The surface this binder covers is built from helices of the target, a 14-3-3-like protein from asterids (the chain shown may be one domain of it). It mixes positively charged arginine and lysine with a few acidic side chains, and small and greasy residues lie between them.

Target sequence: MVPPELREENVYMAKLAEQAERYEEMVEFMEKVVKSLTSGELTVEERNLLSVAYKNVIGARRASWRIISSIEQKEESRGNEDHVAIIKEYRGKIEAELSKICDGILSLLESNLIPSASSAESKVFYFKMKGDYHRYLAEFKTGAERKEAAESTLLAYKSAQVGSCAIGSI
Starting binder, a 70-residue minibinder: MSLFERVQRLLSRIMNRTSNPDIREQAQDLMFLAEILHEEEDDGGGGDDEEYEDILDLIEQLEEELAREQ

The predicted pose of the binder on its target:
Amino acid sequence: MVPPELREENVYMAKLAEQAERYEEMVEFMEKVVKSLTSGELTVEERNLLSVAYKNVIGARRASWRIISSIEQKEESRGNEDHVAIIKEYRGKIEAELSKICDGILSLLESNLIPSASSAESKVFYFKMKGDYHRYLAEFKTGAERKEAAESTLLAYKSAQVGSCAIGSI
Amino acid sequence: MSLFERVQRLLSRIMNRTSNPDIREQAQDLMFLAEILHEEEDDGGGGDDEEYEDILDLIEQLEEELAREQ
Repeated sequence: MVPPELREENVYMAKLAEQAERYEEMVEFMEKVVKSLTSGELTVEERNLLSVAYKNVIGARRASWRIISSIEQKEESRGNEDHVAIIKEYRGKIEAELSKICDGILSLLESNLIPSASSAESKVFYFKMKGDYHRYLAEFKTGAERKEAAESTLLAYKSAQVGSCAIGSI
Repeated sequence: MSLFERVQRLLSRIMNRTSNPDIREQAQDLMFLAEILHEEEDDGGGGDDEEYEDILDLIEQLEEELAREQ
């Protein structure tokens, strides 16, 4: 999907998917836009569409994860071992979806978006986003992966802070 | 008091003083990070001092935003 008219079609389809509340498709269309970039960066509109798409997709799973985790804790306190085992399996499925979504946007940020960002404002936006999705990984990861996600979040926010200071000074 | 305790205290103060939901959310996010770093005990008390100092720098920026809104 390299031609400019296909980029514009994917942006239009992302807007339609947003209006229809089809956020997984909205992500797919915006991924095509990102991956079609040659030497430029996303426009402000395209960047906001990408952000909205992923925010909705991840937000639904984060909400599901919190609900299921709450039910798991309740069933644990009641000693309902058979239910706890079922709930843990289902939580694992949600966590796999969370990982896939976070890894997807983090890959786009590292491979395409951050390298193509030319302004301090764009770099602040993308580093903030990078921090946010590492933070979402930290919400459900454990042990070494949890600490790594927290450290990655901190590094990303520090990178956004440096750019923000430059913007604030202007 | 430890760097972690200083982080907790400053963030709690920001959350109690702000009427801006974005400032409150950022303070909550920093508290979450500090707690994770504190719970990971590899060879000493809590997170790396450099990590807490980085959080303190982010808190300083957040306090500047709070001051501008008051």

Everything below, structures and binding outcomes alike, is predicted from computed models of the two proteins together; nothing has been measured.

Two binder helices do the work. On the second, Asp29 pairs with the target's Arg135, Phe32 lies against Arg135, Ala138 and Glu139, Leu33 and Ile36 cover the ground around Ala150, Glu39 pairs with Arg146, and Glu40 rests on Lys147. On the third, Glu51, Asp54, Ile55, Asp57, Leu58 and Gln61 run along the target from Glu151 to Ser164. Each variant is compared with the baseline, the best design so far.

What happens when two greasy residues in the middle of helix 2 change together, Leu33Tyr and Ile36Leu? The variant ranks far lower than the baseline, which stays as it is. In the baseline, Leu33 touches the target's Ala150, Thr153 and Tyr157, and Ile36 touches Arg146 and Ala150. The model finds no trustworthy placement for the variant, so there are no new contacts to reason from, and the two mutations can't be separated.

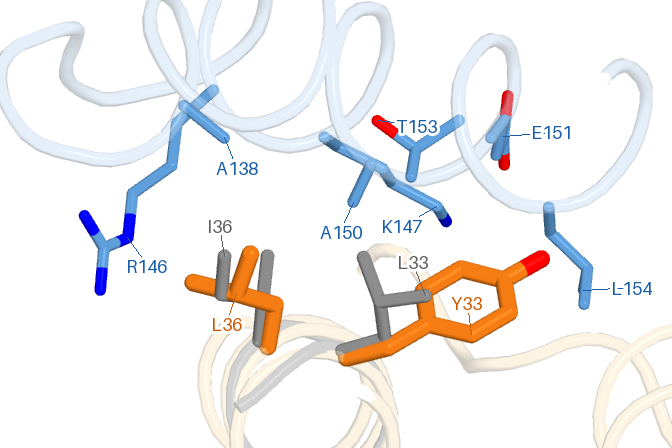
Leu33Tyr and Ile36Leu, with the variant laid onto the baseline's pose: old side chains gray, new ones orange, and target residues, including Arg146, Ala150 and Thr153, blue. Dashes in these pictures mark polar contacts in a single prediction; the text counts only contacts that most of the models share.

What does Glu51His do at the start of the binder's third helix? The predicted effect is positive, and this variant becomes the baseline. Glu51 sits against the target's Glu151 and Leu154, two negative charges close together. His51 keeps both neighbors without the clash of charge, which probably explains the gain.

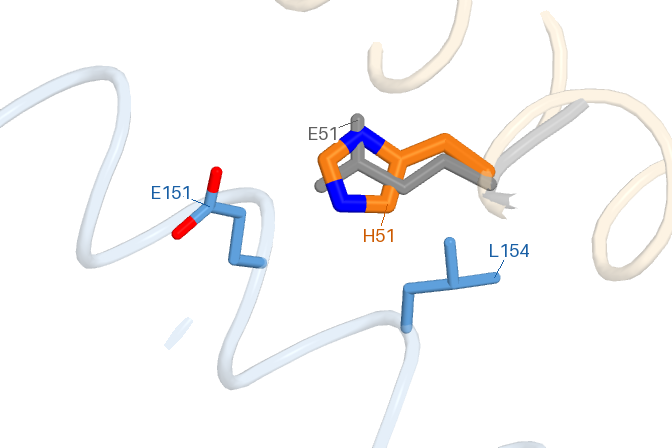
Glu51His beside the target's Glu151 and Leu154.

Can the binder take Gln26Glu on helix 2 together with Asp54Gly on helix 3? It scores below the baseline, so neither mutation is kept. Residue 26 has no lasting contact with the target before or after. Asp54 rests on Leu154 and Lys158, while Gly54 hardly reaches them. The missing side chain is the likelier cause, though the pair was never split.

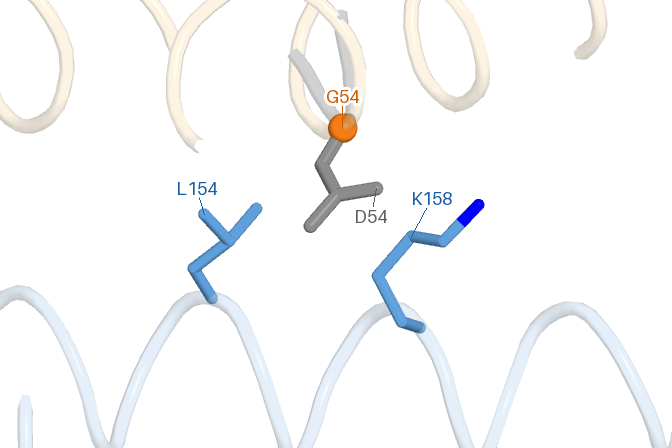
Asp54Gly beside the target's Leu154 and Lys158.

What if Glu39Arg reverses a charge on helix 2 while Asp54Glu lengthens an acid on helix 3? This variant ranks far lower, and the baseline stands. Glu39 forms a salt bridge with the target's Arg146; Arg39 puts positive charge next to positive. Glu54 keeps Leu154 but loses Lys158. The whole pose also shifts: Glu25 and Asp29 now pair with Lys128, while Phe32 loses Ala138 and Glu139. The repulsion at Arg146 may drive this, but the mutations came together.

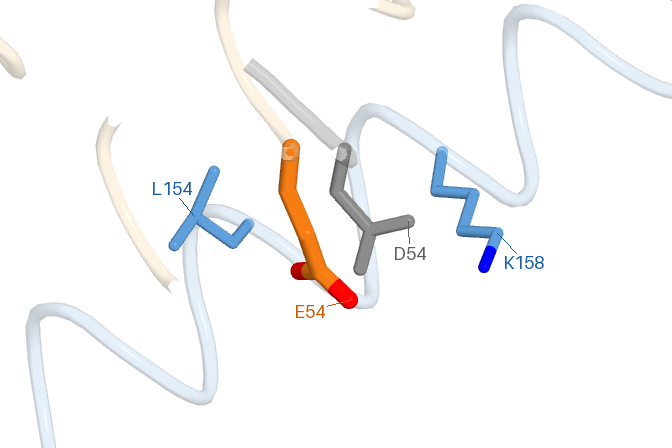
Asp54Glu beside the target's Leu154 and Lys158.

How does a set of four fare: Asp29Glu, Leu37Ile and Glu39Lys on helix 2, with Asp57Asn on helix 3? The predicted effect is negative, and the baseline is unchanged. Glu29 still pairs with the target's Arg135, and residue 37 is marginal either way. Lys39, however, has no lasting contact where Glu39 bridged to Arg146, and Asn57 loses the salt bridge to Lys158 while keeping its backbone hydrogen bond to Gln161. New contacts from Asp48 and His51 don't make up for this. Losing two charge pairs is a reasonable explanation, with no way to apportion it.

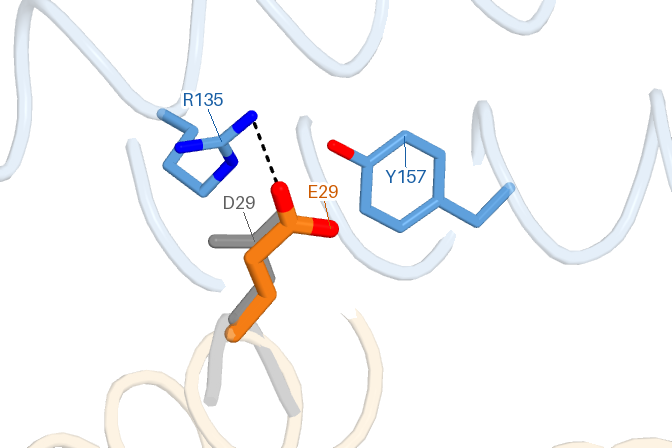
Asp29Glu beside the target's Arg135 and Tyr157.

Phe32 sits on helix 2, facing the target: is Phe32Leu a tolerable trim? The variant scores far below the baseline and is dropped. Phe32 lies against Arg135, Ala138 and Glu139, whereas Leu32 only grazes Glu139 and Arg146. As this is the only mutation, the loss belongs to it, probably because the smaller side chain covers less of the target.

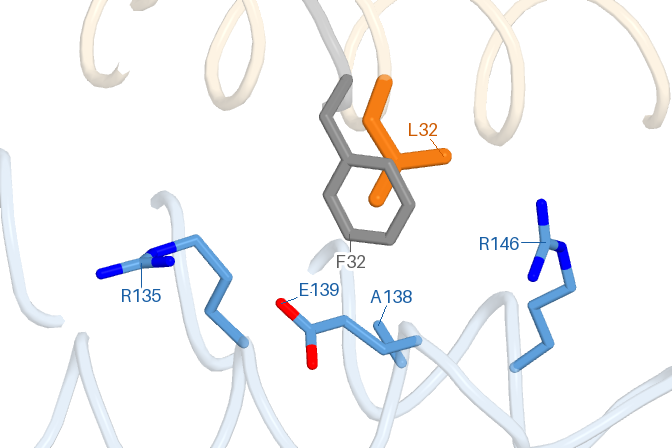
Phe32Leu beside the target's Arg135, Ala138, Glu139 and Arg146.

What do Glu40Leu on helix 2 and Ile55Arg on helix 3 do as a pair? The variant ranks far lower, and the baseline remains. Leu40 still touches Lys147 and adds Ala150, and Arg55 still touches Leu154, but His51 and Asp54 both lose Leu154. One possible reason is that a charged arginine suits greasy Leu154 less well than isoleucine does; the pairing leaves this open.

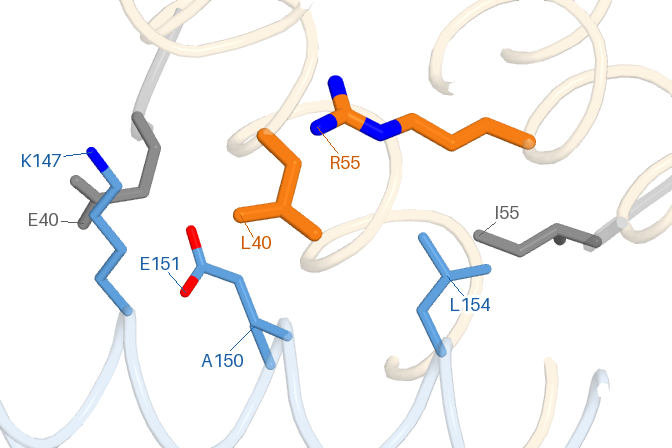
Glu40Leu and Ile55Arg, with the old binder laid onto the new pose, near the target's Lys147, Ala150, Glu151 and Leu154.

Does an aromatic ring at position 51 help, when His51Phe comes with Asp29Glu? The variant scores level with the baseline, which is kept. Glu29 holds Arg135 just as Asp29 does. Phe51 keeps Glu151 and Leu154 and adds Leu155, but Asp54 loses Leu154. Gains and losses may simply cancel.

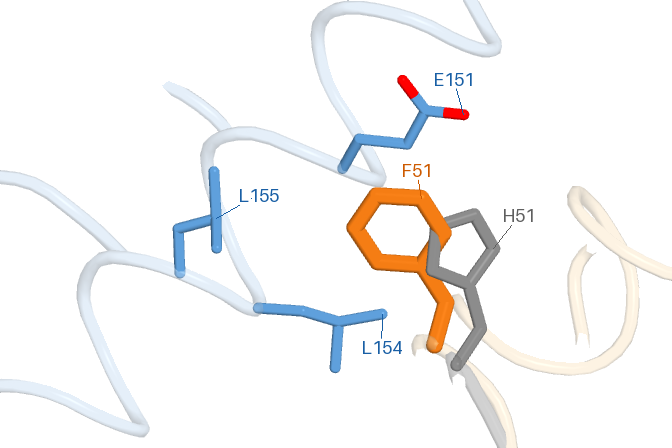
His51Phe beside the target's Glu151, Leu154 and Leu155.

What if position 51 becomes greasy, His51Leu, alongside Leu33Tyr on helix 2? The predicted effect is strongly negative, and the baseline holds. Tyr33 gains Arg135 and Leu154 but gives up Ala150. Leu51 keeps Glu151 and loses Leu154. Around them, Phe32 lets go of Arg135, Asp54 of Leu154, and Asp57 of its backbone hydrogen bond to Gln161. The bulkier tyrosine may be disturbing its neighbors, though His51Leu can't be ruled out.

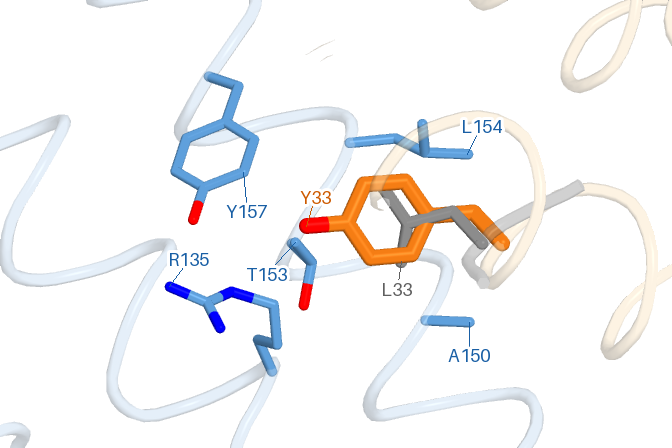
Leu33Tyr beside target residues including Arg135, Ala150, Thr153 and Tyr157.

How about Asp54Gly again, now with Gln61Phe farther along helix 3? This variant ranks far below the baseline and goes no further. Gly54 again hardly reaches Leu154 and Lys158. Phe61 touches Gln161 and Cys165 but has no hydrogen bond to Gln161, which Gln61 does make, and Asp57's backbone hydrogen bond to Gln161 is gone too. Lost polar contacts are a plausible cause, shared between the two mutations.

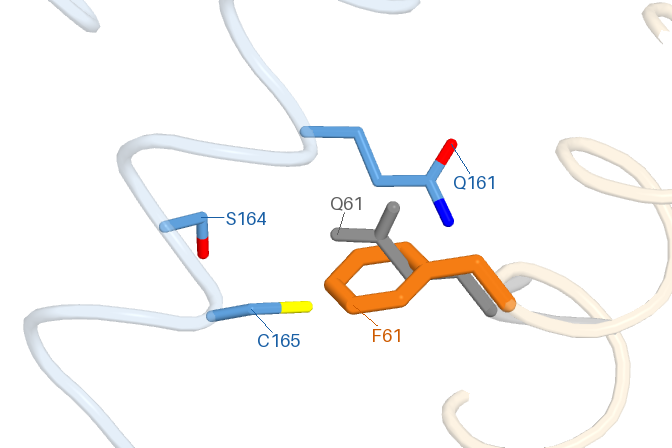
Gln61Phe beside the target's Gln161, Ser164 and Cys165.

What do Leu37Phe on helix 2 and Gln61His on helix 3 bring together? The variant scores above the baseline and replaces it. Leu37 only grazes Ala150, Glu151 and Leu154; Phe37 rests firmly on all three. His61 keeps the hydrogen bond to Gln161. Asp57 loses both its contacts, while Asp54 gains a salt bridge to Lys158. The larger ring at 37 probably helps, but the credit is shared.

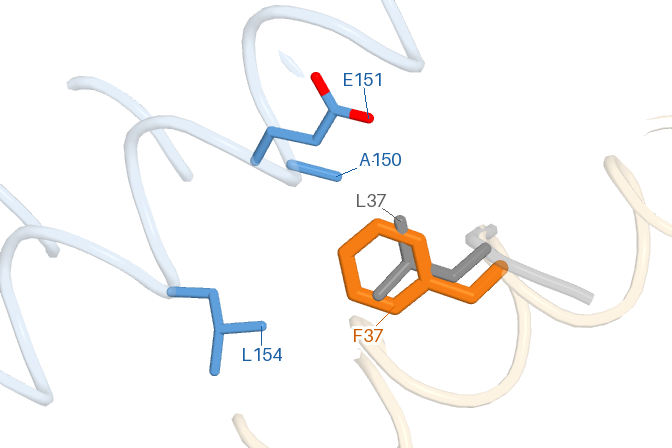
Leu37Phe beside the target's Ala150, Glu151 and Leu154.

Is there room for a bigger residue in the middle of helix 2, with Ile36Tyr? The variant ranks far lower, and the baseline stays. Tyr36 keeps Arg146 and Ala150, adds Lys147 and hydrogen-bonds to that residue's backbone, while Glu40 loses Lys147. On contacts alone, such a large drop is not explained.

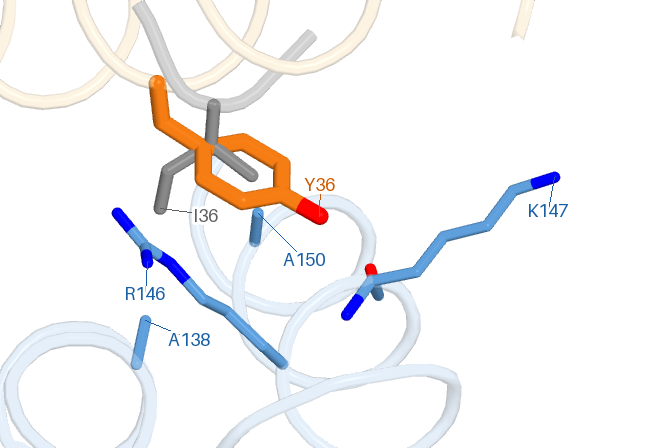
Ile36Tyr beside the target's Ala138, Arg146, Lys147 and Ala150.

What comes of Phe32Tyr and Glu40Asp on helix 2 with Ile55Glu and Leu58Thr on helix 3? The predicted effect is strongly negative, and all four are set aside. The model gives no reliable pose. Three of the mutations put a more polar group where a greasy one faced the target, which may be the trouble, but none can be singled out.

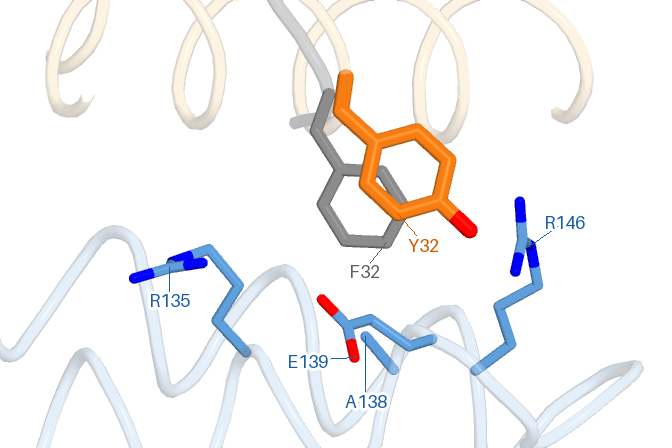
Phe32Tyr, with the variant laid onto the baseline's pose, near the target's Arg135, Ala138, Glu139 and Arg146.

And if the side chain at position 32 is removed altogether, with Phe32Gly? The variant scores far below the baseline, which stands. Every lasting contact that Phe32 makes with Arg135, Ala138 and Glu139 disappears. With nothing else changed, the missing ring is the likely reason.

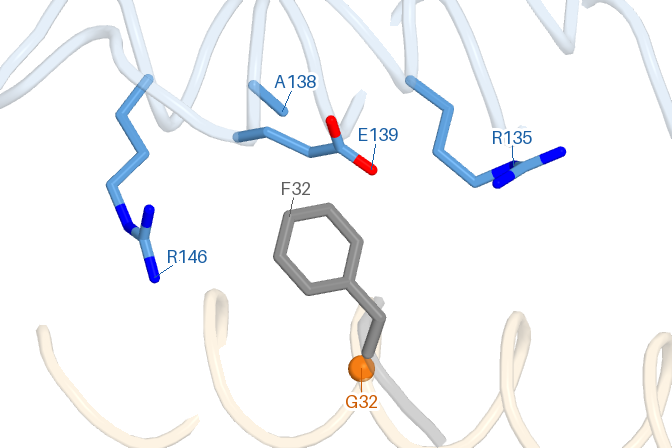
Phe32Gly beside the target's Arg135, Ala138, Glu139 and Arg146.

What does another set of four do: Ser19Arg in a loop, Asp29Asn and Glu40Asp on helix 2, and Asp57Glu on helix 3? It ranks higher and becomes the baseline. Asp29 pairs with Arg135 but sits near the target's Asp132, like charge to like. Asn29 swaps the salt bridge for a hydrogen bond to Arg135 and carries no charge to repel Asp132. Asp40 gains a salt bridge to Lys147. Residues 19 and 57 have no lasting contact before or after. Easing the repulsion may help, but the four share the credit.

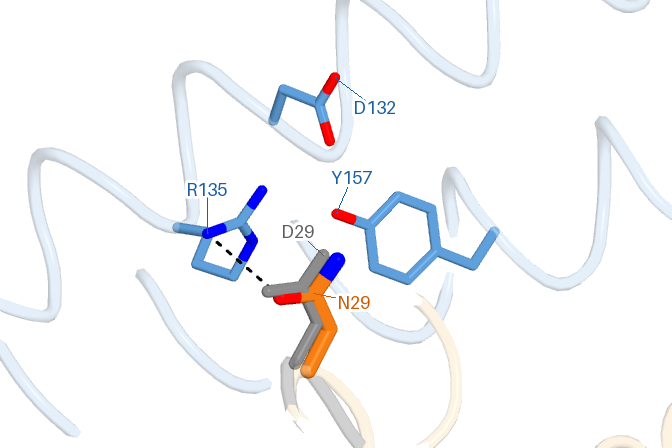
Asp29Asn beside the target's Asp132, Arg135 and Tyr157.

Could a small branched residue serve at position 32, with Phe32Val? The variant ranks far lower and is not kept. Val32 has no lasting contact with the target, so Arg135, Ala138 and Glu139 all lose their partner. Too little reach is the probable reason.

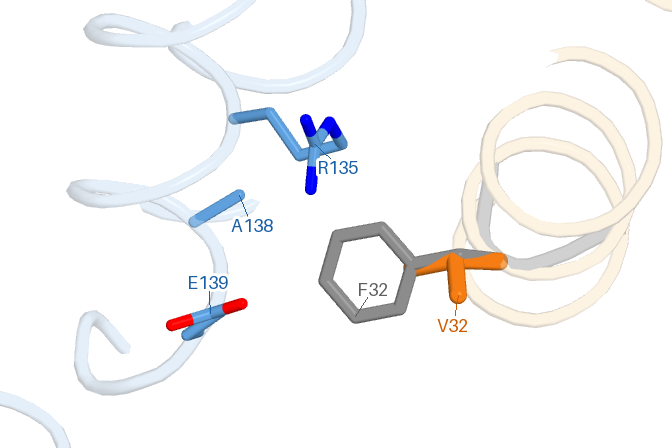
Phe32Val beside the target's Arg135, Ala138 and Glu139.

The best design overall is therefore the baseline left by the set of four with Asn29 and Asp40. It also carries His51, Phe37 and His61, and it ranks far above the starting binder in the predictions.

Final binder: MSLFERVQRLLSRIMNRTRNPDIREQAQNLMFLAEIFHEDEDDGGGGDDEHYEDILELIEHLEEELAREQ

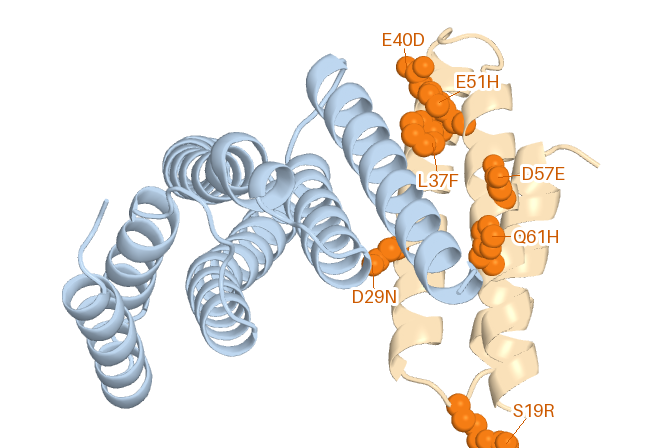
The whole final complex, target pale blue and binder pale orange, with side chains that differ from the start as orange spheres.

What does this target want from a binder? The clearest answer is at position 32, where the predictions favor phenylalanine against Arg135, Ala138 and Glu139: leucine, valine and glycine each fail there alone, and tyrosine fails in company. Nearby, they favor keeping Ile36, since tyrosine alone costs a great deal, and probably Leu33, though tyrosine there was only tried alongside other mutations. A large aromatic at 37 looks useful over Ala150, Glu151 and Leu154.

Charge should answer charge. The predictions favor an acid at 39 facing Arg146, and both positive replacements sit in variants that rank lower. Aspartate at 54, by Lys158, looks worth keeping, as glycine and glutamate both appear only in losing pairs. At 40, by Lys147, aspartate appears in one losing set and one winning set, so its own effect is unsettled. Near the target's acids, extra negative charge is best avoided: histidine beats glutamate at 51 on its own, and asparagine at 29 belongs to a winning set. Toward the end of helix 3, a side chain at 61 that can hydrogen-bond to Gln161 seems preferable to phenylalanine, and greasy residues at 55 and 58 seem safer than polar ones, though no variant tests any of these three positions alone.